The starting design is a 94-residue minibinder that lays two helices against a helical face of its target, a hemerythrin domain-containing protein from Streptosporangiaceae. All structures and outcomes here are computed, so they are predictions of binding and not measurements.

Target sequence (possibly one domain of the protein): MAKVVQEGDVIDVIVEQHKRIRQLFSEVTHGRGKARAKAFAELAHLLTVHEEAEEKVVHPVTRGVARGVAEARVHEEDEAKKLLGRLVEMGPDAEGFEEMFSLLKHDVDTHATNEQREEFPKLREHCDEDRLRAMAEEFRGVQALKGGQRSR

Starting binder: SKEVLKEIEQLFELIFKVMEFIFKLMIGESKNKRQRSELSKIADELDEALEELLDIEMELIKGTGKDSDYNPRLRAIRKRIDAAFAAAEKVESQ

Binder helix 1 rests F12, F16, M19, F23 and I27 along the target stretch from E99 to R117. Helix 2 is more acidic: its D47, E51 and D55 form salt bridges with target K105, R22 and K19, and its D44 hydrogen-bonds to target S26 and H30. Binder E9 and E57, one from each helix, both pair with target R117. Every replacement is made in the binder, starting from the best design so far, called the parent.

## Design 1

With L50Q, E51F, E57R and K62A in helix 2, the design comes out far behind in the prediction. F51 gives up the salt bridge to target R22, and R57 puts a positive charge beside target R117, its former partner. Q50 gains a hydrogen bond to target T113, A62 makes no lasting contact, and the binder shifts. The lost charge pairs probably outweigh the gain.

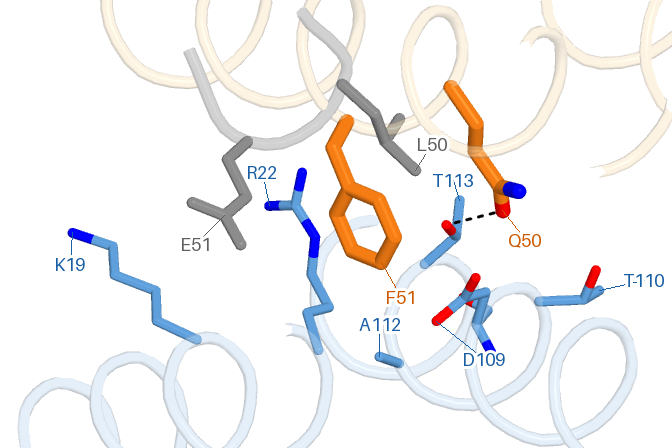
E51F and L50Q near target R22, D109 and T113, with old side chains in gray, new ones in orange and target residues in blue. Here and below, any dashes link polar atoms that lie close in one sampled model; some don't hold up in repeat predictions, and the text doesn't count them.

## Design 2

I27V in helix 1 and D44E in helix 2 put the design far behind the parent in the prediction. The shorter V27 only grazes target E99, while E44 keeps the hydrogen bonds to target S26 and H30 and presses against both. These modest changes do not readily explain so large a drop.

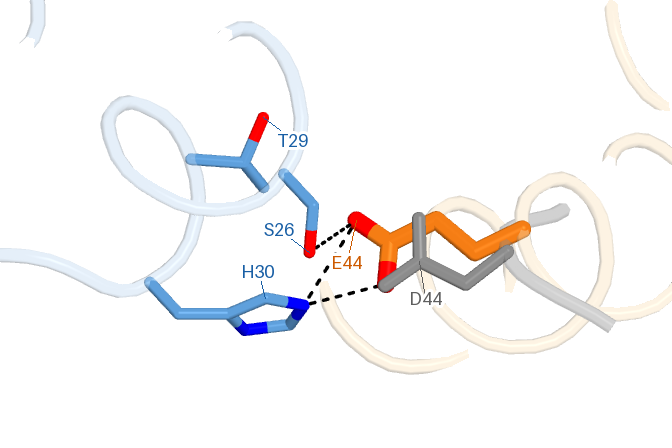
D44E beside target S26, T29 and H30.

## Design 3

Combining F12W in helix 1 with E51Q in helix 2 leaves the design predicted far behind. W12 covers target T113 as well as R117, but neutral Q51 loses the salt bridge to target R22 and scarcely reaches K19. Glutamine is about the size of glutamate, which suggests that charge matters here, though the bulkier W12 may also contribute.

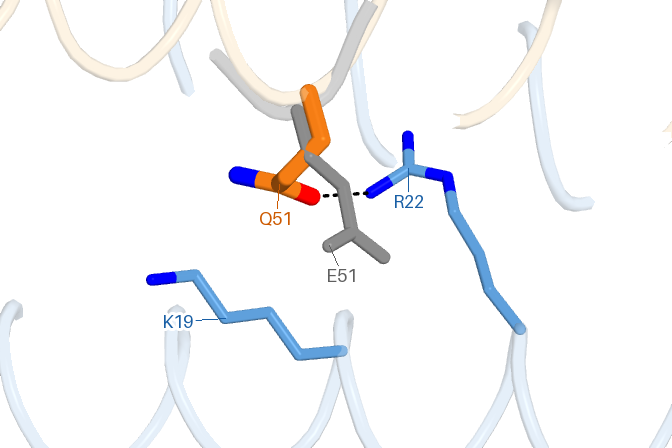
E51Q beside target K19 and R22.

## Design 4

S40D and I61V, both in helix 2, come out about level with the parent in the prediction. D40 settles against target T29, which serine only brushed, and V61 loses a faint contact with target P121. Both positions appear peripheral, and the parent is kept.

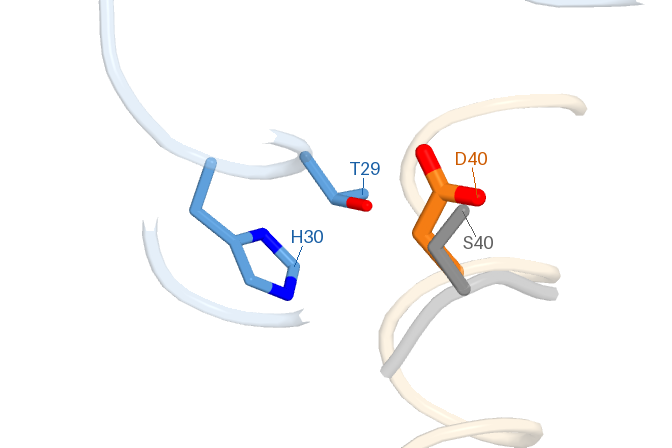
S40D near target T29 and H30.

## Design 5

The prediction puts F16Y in helix 1 with D44T in helix 2 far behind. Y16 no longer holds against target T110 and T113, perhaps because its added hydroxyl fits poorly there. T44 still touches target S26 and H30 but lacks the aspartate's hydrogen bonds. Either loss could account for the result.

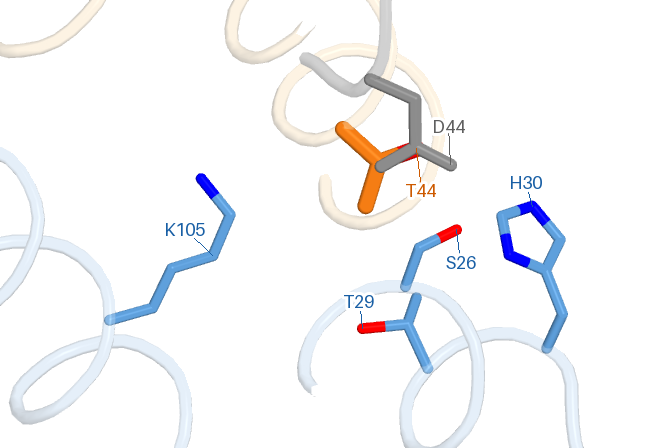
D44T among target S26, T29, H30 and K105.

## Design 6

E51R and E57Q in helix 2 come out far behind, with no reliable placement predicted for the binder. New contacts therefore cannot be read. The replacements remove the acids that paired with target R22 and R117, and an arginine at 51 would be expected to repel target K19 and R22.

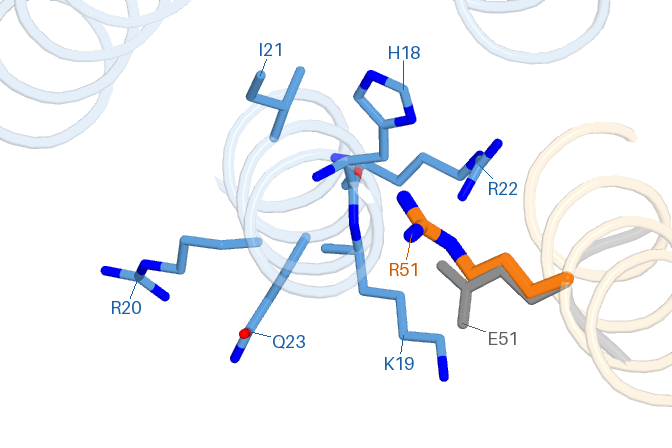
E51R near target K19 and R22, with the variant laid onto the parent's pose.

## Design 7

M26K in helix 1, K41Y and M58D in helix 2, and K66T in a loop bring the design out ahead in the prediction. D58 trades methionine's contact with target V15 for a salt bridge to target R124. K26 hydrogen-bonds to target S102, where methionine had no steady partner, and Y41 rests against target H30, which lysine hardly reached. T66 stays off the interface. The three interface changes may each help, though none is tested alone. All four replacements carry forward into the new parent.

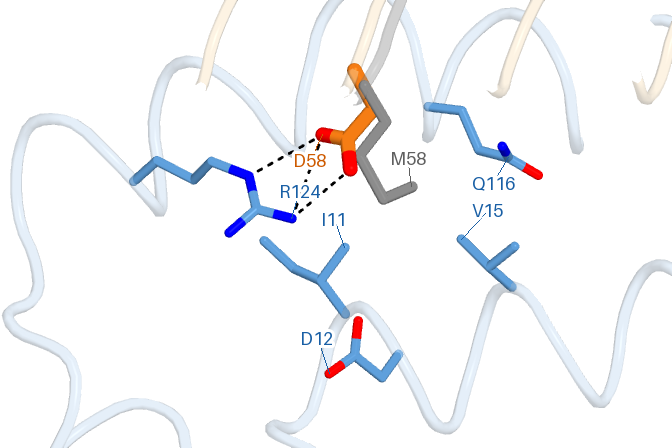
M58D near target V15, Q116 and R124.

## Design 8

A design with F12E and F23S in helix 1 and D58L and K62W in helix 2 falls far behind in the prediction. S23 hydrogen-bonds to target S102 but abandons the phenylalanine's packing against L103 and H106. L58 exchanges the salt bridge to target R124 for contact with Q116. E12 gains a salt bridge to target R117, and W62 lies against target I11 and R124, but these gains apparently do not compensate.

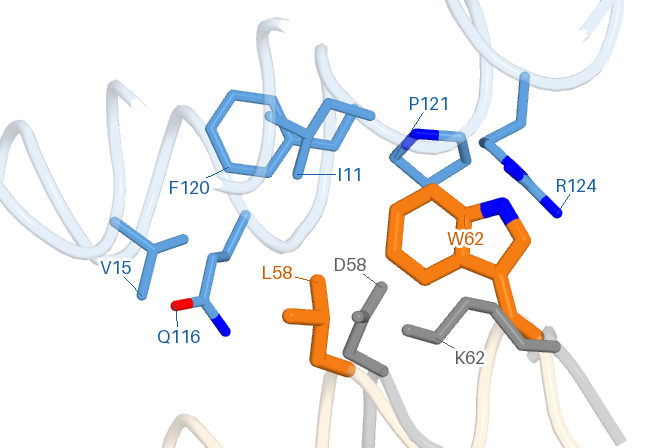
K62W and D58L near target I11, Q116 and R124.

## Design 9

L50R and E51F in helix 2 land far behind the parent in the prediction. R50 reaches target T110 with a hydrogen bond, while F51 touches target R22 and A112 without a salt bridge. As in design 1, the binder shifts, and here its F16 and I27 lose contact with target T113 and E99, respectively. Both designs also replace L50, so the shift cannot be assigned to F51 alone.

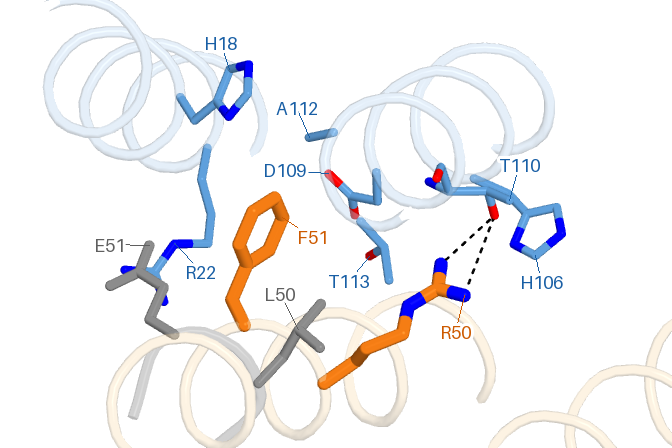
E51F and L50R near target R22, T110, A112 and T113.

## Design 10

With F23L in helix 1 and A43Q in helix 2, the design comes out ahead in the prediction. L23 keeps the phenylalanine's contacts with target S102, L103 and H106, so this patch seems not to need an aromatic ring. Q43 just reaches target K105, and binder E20 loses its hydrogen bond to target H106. The contacts do not explain the gain. This design becomes the parent, with both replacements.

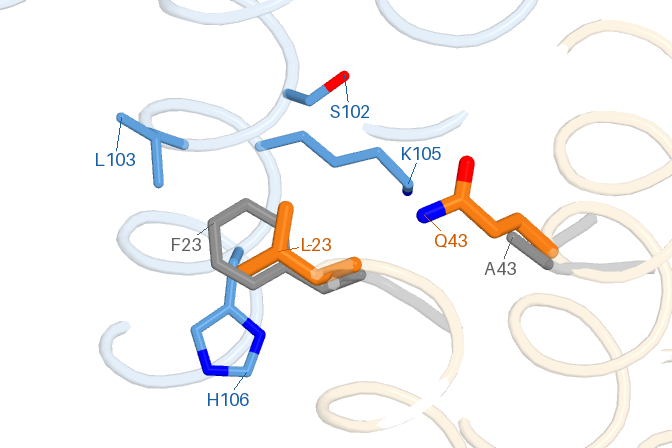
F23L and A43Q near target S102, L103, K105 and H106.

## Design 11

E20Q and I27H in helix 1, together with Y41H and E57R in helix 2, come out far behind, and the predicted binder has no dependable position. In the parent, these four residues touch target H106, E99 and L103, H30, and R117, respectively. Charge reversal beside R117 is a plausible cause, but the other replacements may share in it.

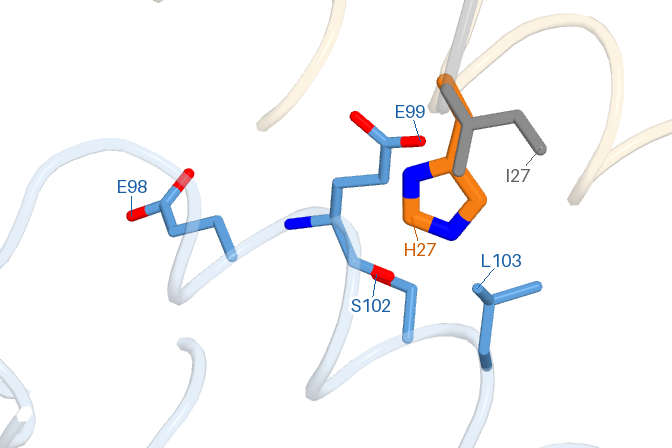
I27H near target E99, S102 and L103, with the variant laid onto the parent's pose.

## Design 12

Pairing E20Q in helix 1 with E57K in helix 2 also ends far behind in the prediction, again without a trustworthy placement. Lysine would face target R117 with a like charge. Every design that removes E57 fares poorly, which points to its salt bridge, although a cost from changing E20 beside target H106 cannot be excluded.

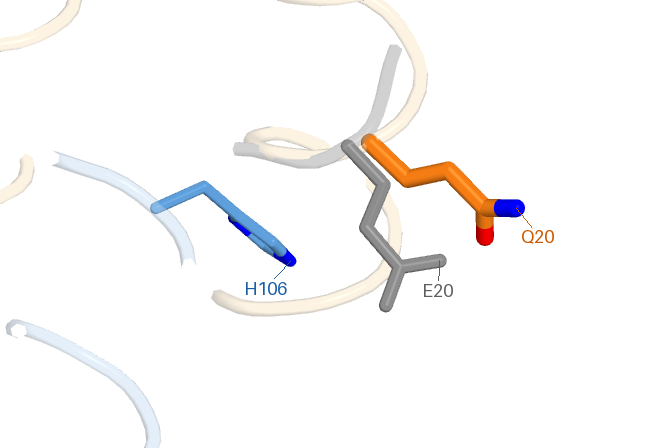
E20Q beside target H106, with the variant laid onto the parent's pose.

## Design 13

E9D in helix 1 and Q43E in helix 2 are predicted to run about even with the parent, which is kept. The shorter D9 preserves the salt bridge to target R117, and E43 remains only lightly in touch with target K105. Binder M19 and L54 lose contact with target D109 and R117, respectively, at no evident cost.

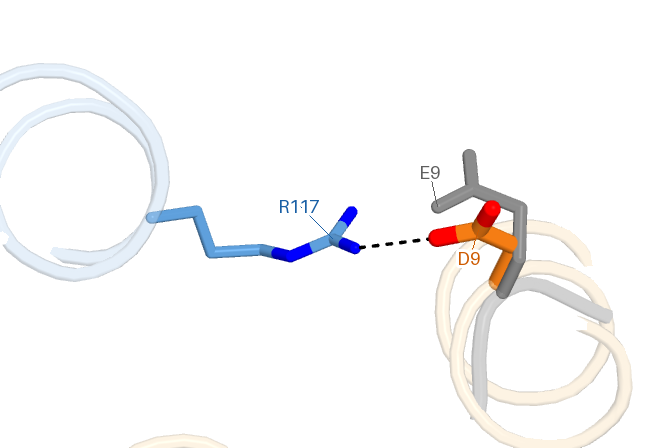
E9D beside target R117.

## Design 14

In the prediction, E9Q and I27E in helix 1 with Y41W and L50V in helix 2 come out far behind. Q9 reduces the salt bridge with target R117 to a hydrogen bond. E27 loses the isoleucine's contacts with target E99 and L103, plausibly because the two glutamates repel. W41 still meets target H30 and V50 remains marginal, so the helix 1 replacements are the likelier causes.

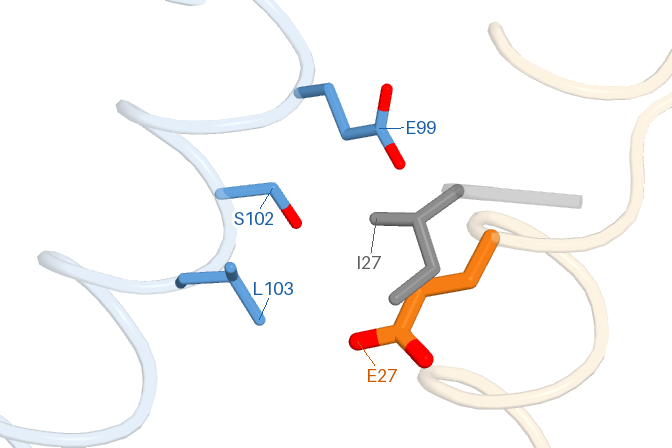
I27E near target E99, S102 and L103.

## Design 15

F12Q and F16I in helix 1, with D47S and I61M in helix 2, finish far behind in the prediction. Q12 hydrogen-bonds to target R117 but leaves T113, and binder E9 loses its salt bridge. I16 loses contact with target D109, T110 and T113, as does M61 with target P121. S47 hydrogen-bonds to target K105 and D109, relieving a like-charge contact with D109 but giving up the salt bridge to K105. Lost aromatic packing probably contributes to the drop.

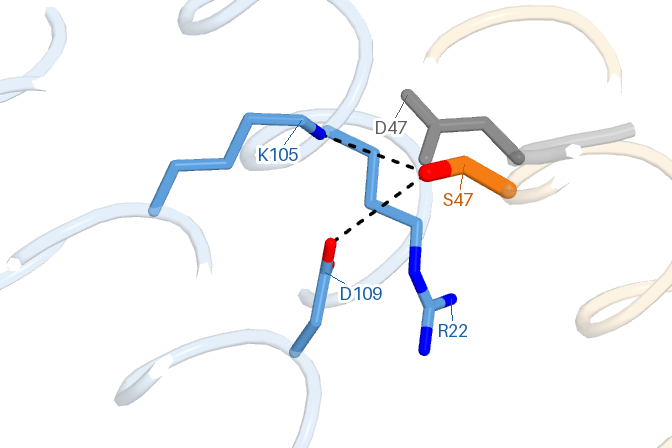
D47S among target R22, K105 and D109.

## What the predictions favor

Design 10 is the best overall. It carries F23L, M26K, K41Y, A43Q, M58D and K66T, has a confidently modelled interface, and comes out ahead of the starting design in the prediction.

Final binder: SKEVLKEIEQLFELIFKVMEFILKLKIGESKNKRQRSELSYIQDELDEALEELLDIEDELIKGTGTDSDYNPRLRAIRKRIDAAFAAAEKVESQ

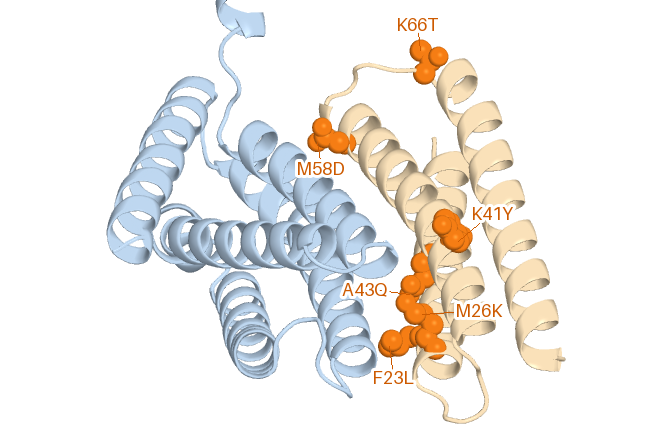
The final complex, with the target in pale blue, the binder in pale orange and side chains that differ from the start as orange spheres.

Because the replacements come in groups, preferences at single positions are inferences. The predictions favor acids facing the target's basic residues: binder E51 and D55 at R22 and K19, D47 at K105, D58 at R124, and E57 with either glutamate or aspartate at position 9 at R117. The evidence is most consistent for E51 and E57.

Along helix 1, they favor hydrophobic side chains: phenylalanine at 12 and 16 over target T110, T113 and R117, leucine or phenylalanine at 23 against L103 and H106, and isoleucine at 27 by E99 and L103. The best design also places K26 by target S102, and Y41 and D44 at target H30. Binder positions 40, 43 and 61 appear to tolerate some change.

The predictions argue against neutralizing or reversing the acids at 51 and 57, making positions 12, 23 or 27 polar, replacing F16, and giving up existing salt bridges or packing for a new hydrogen bond.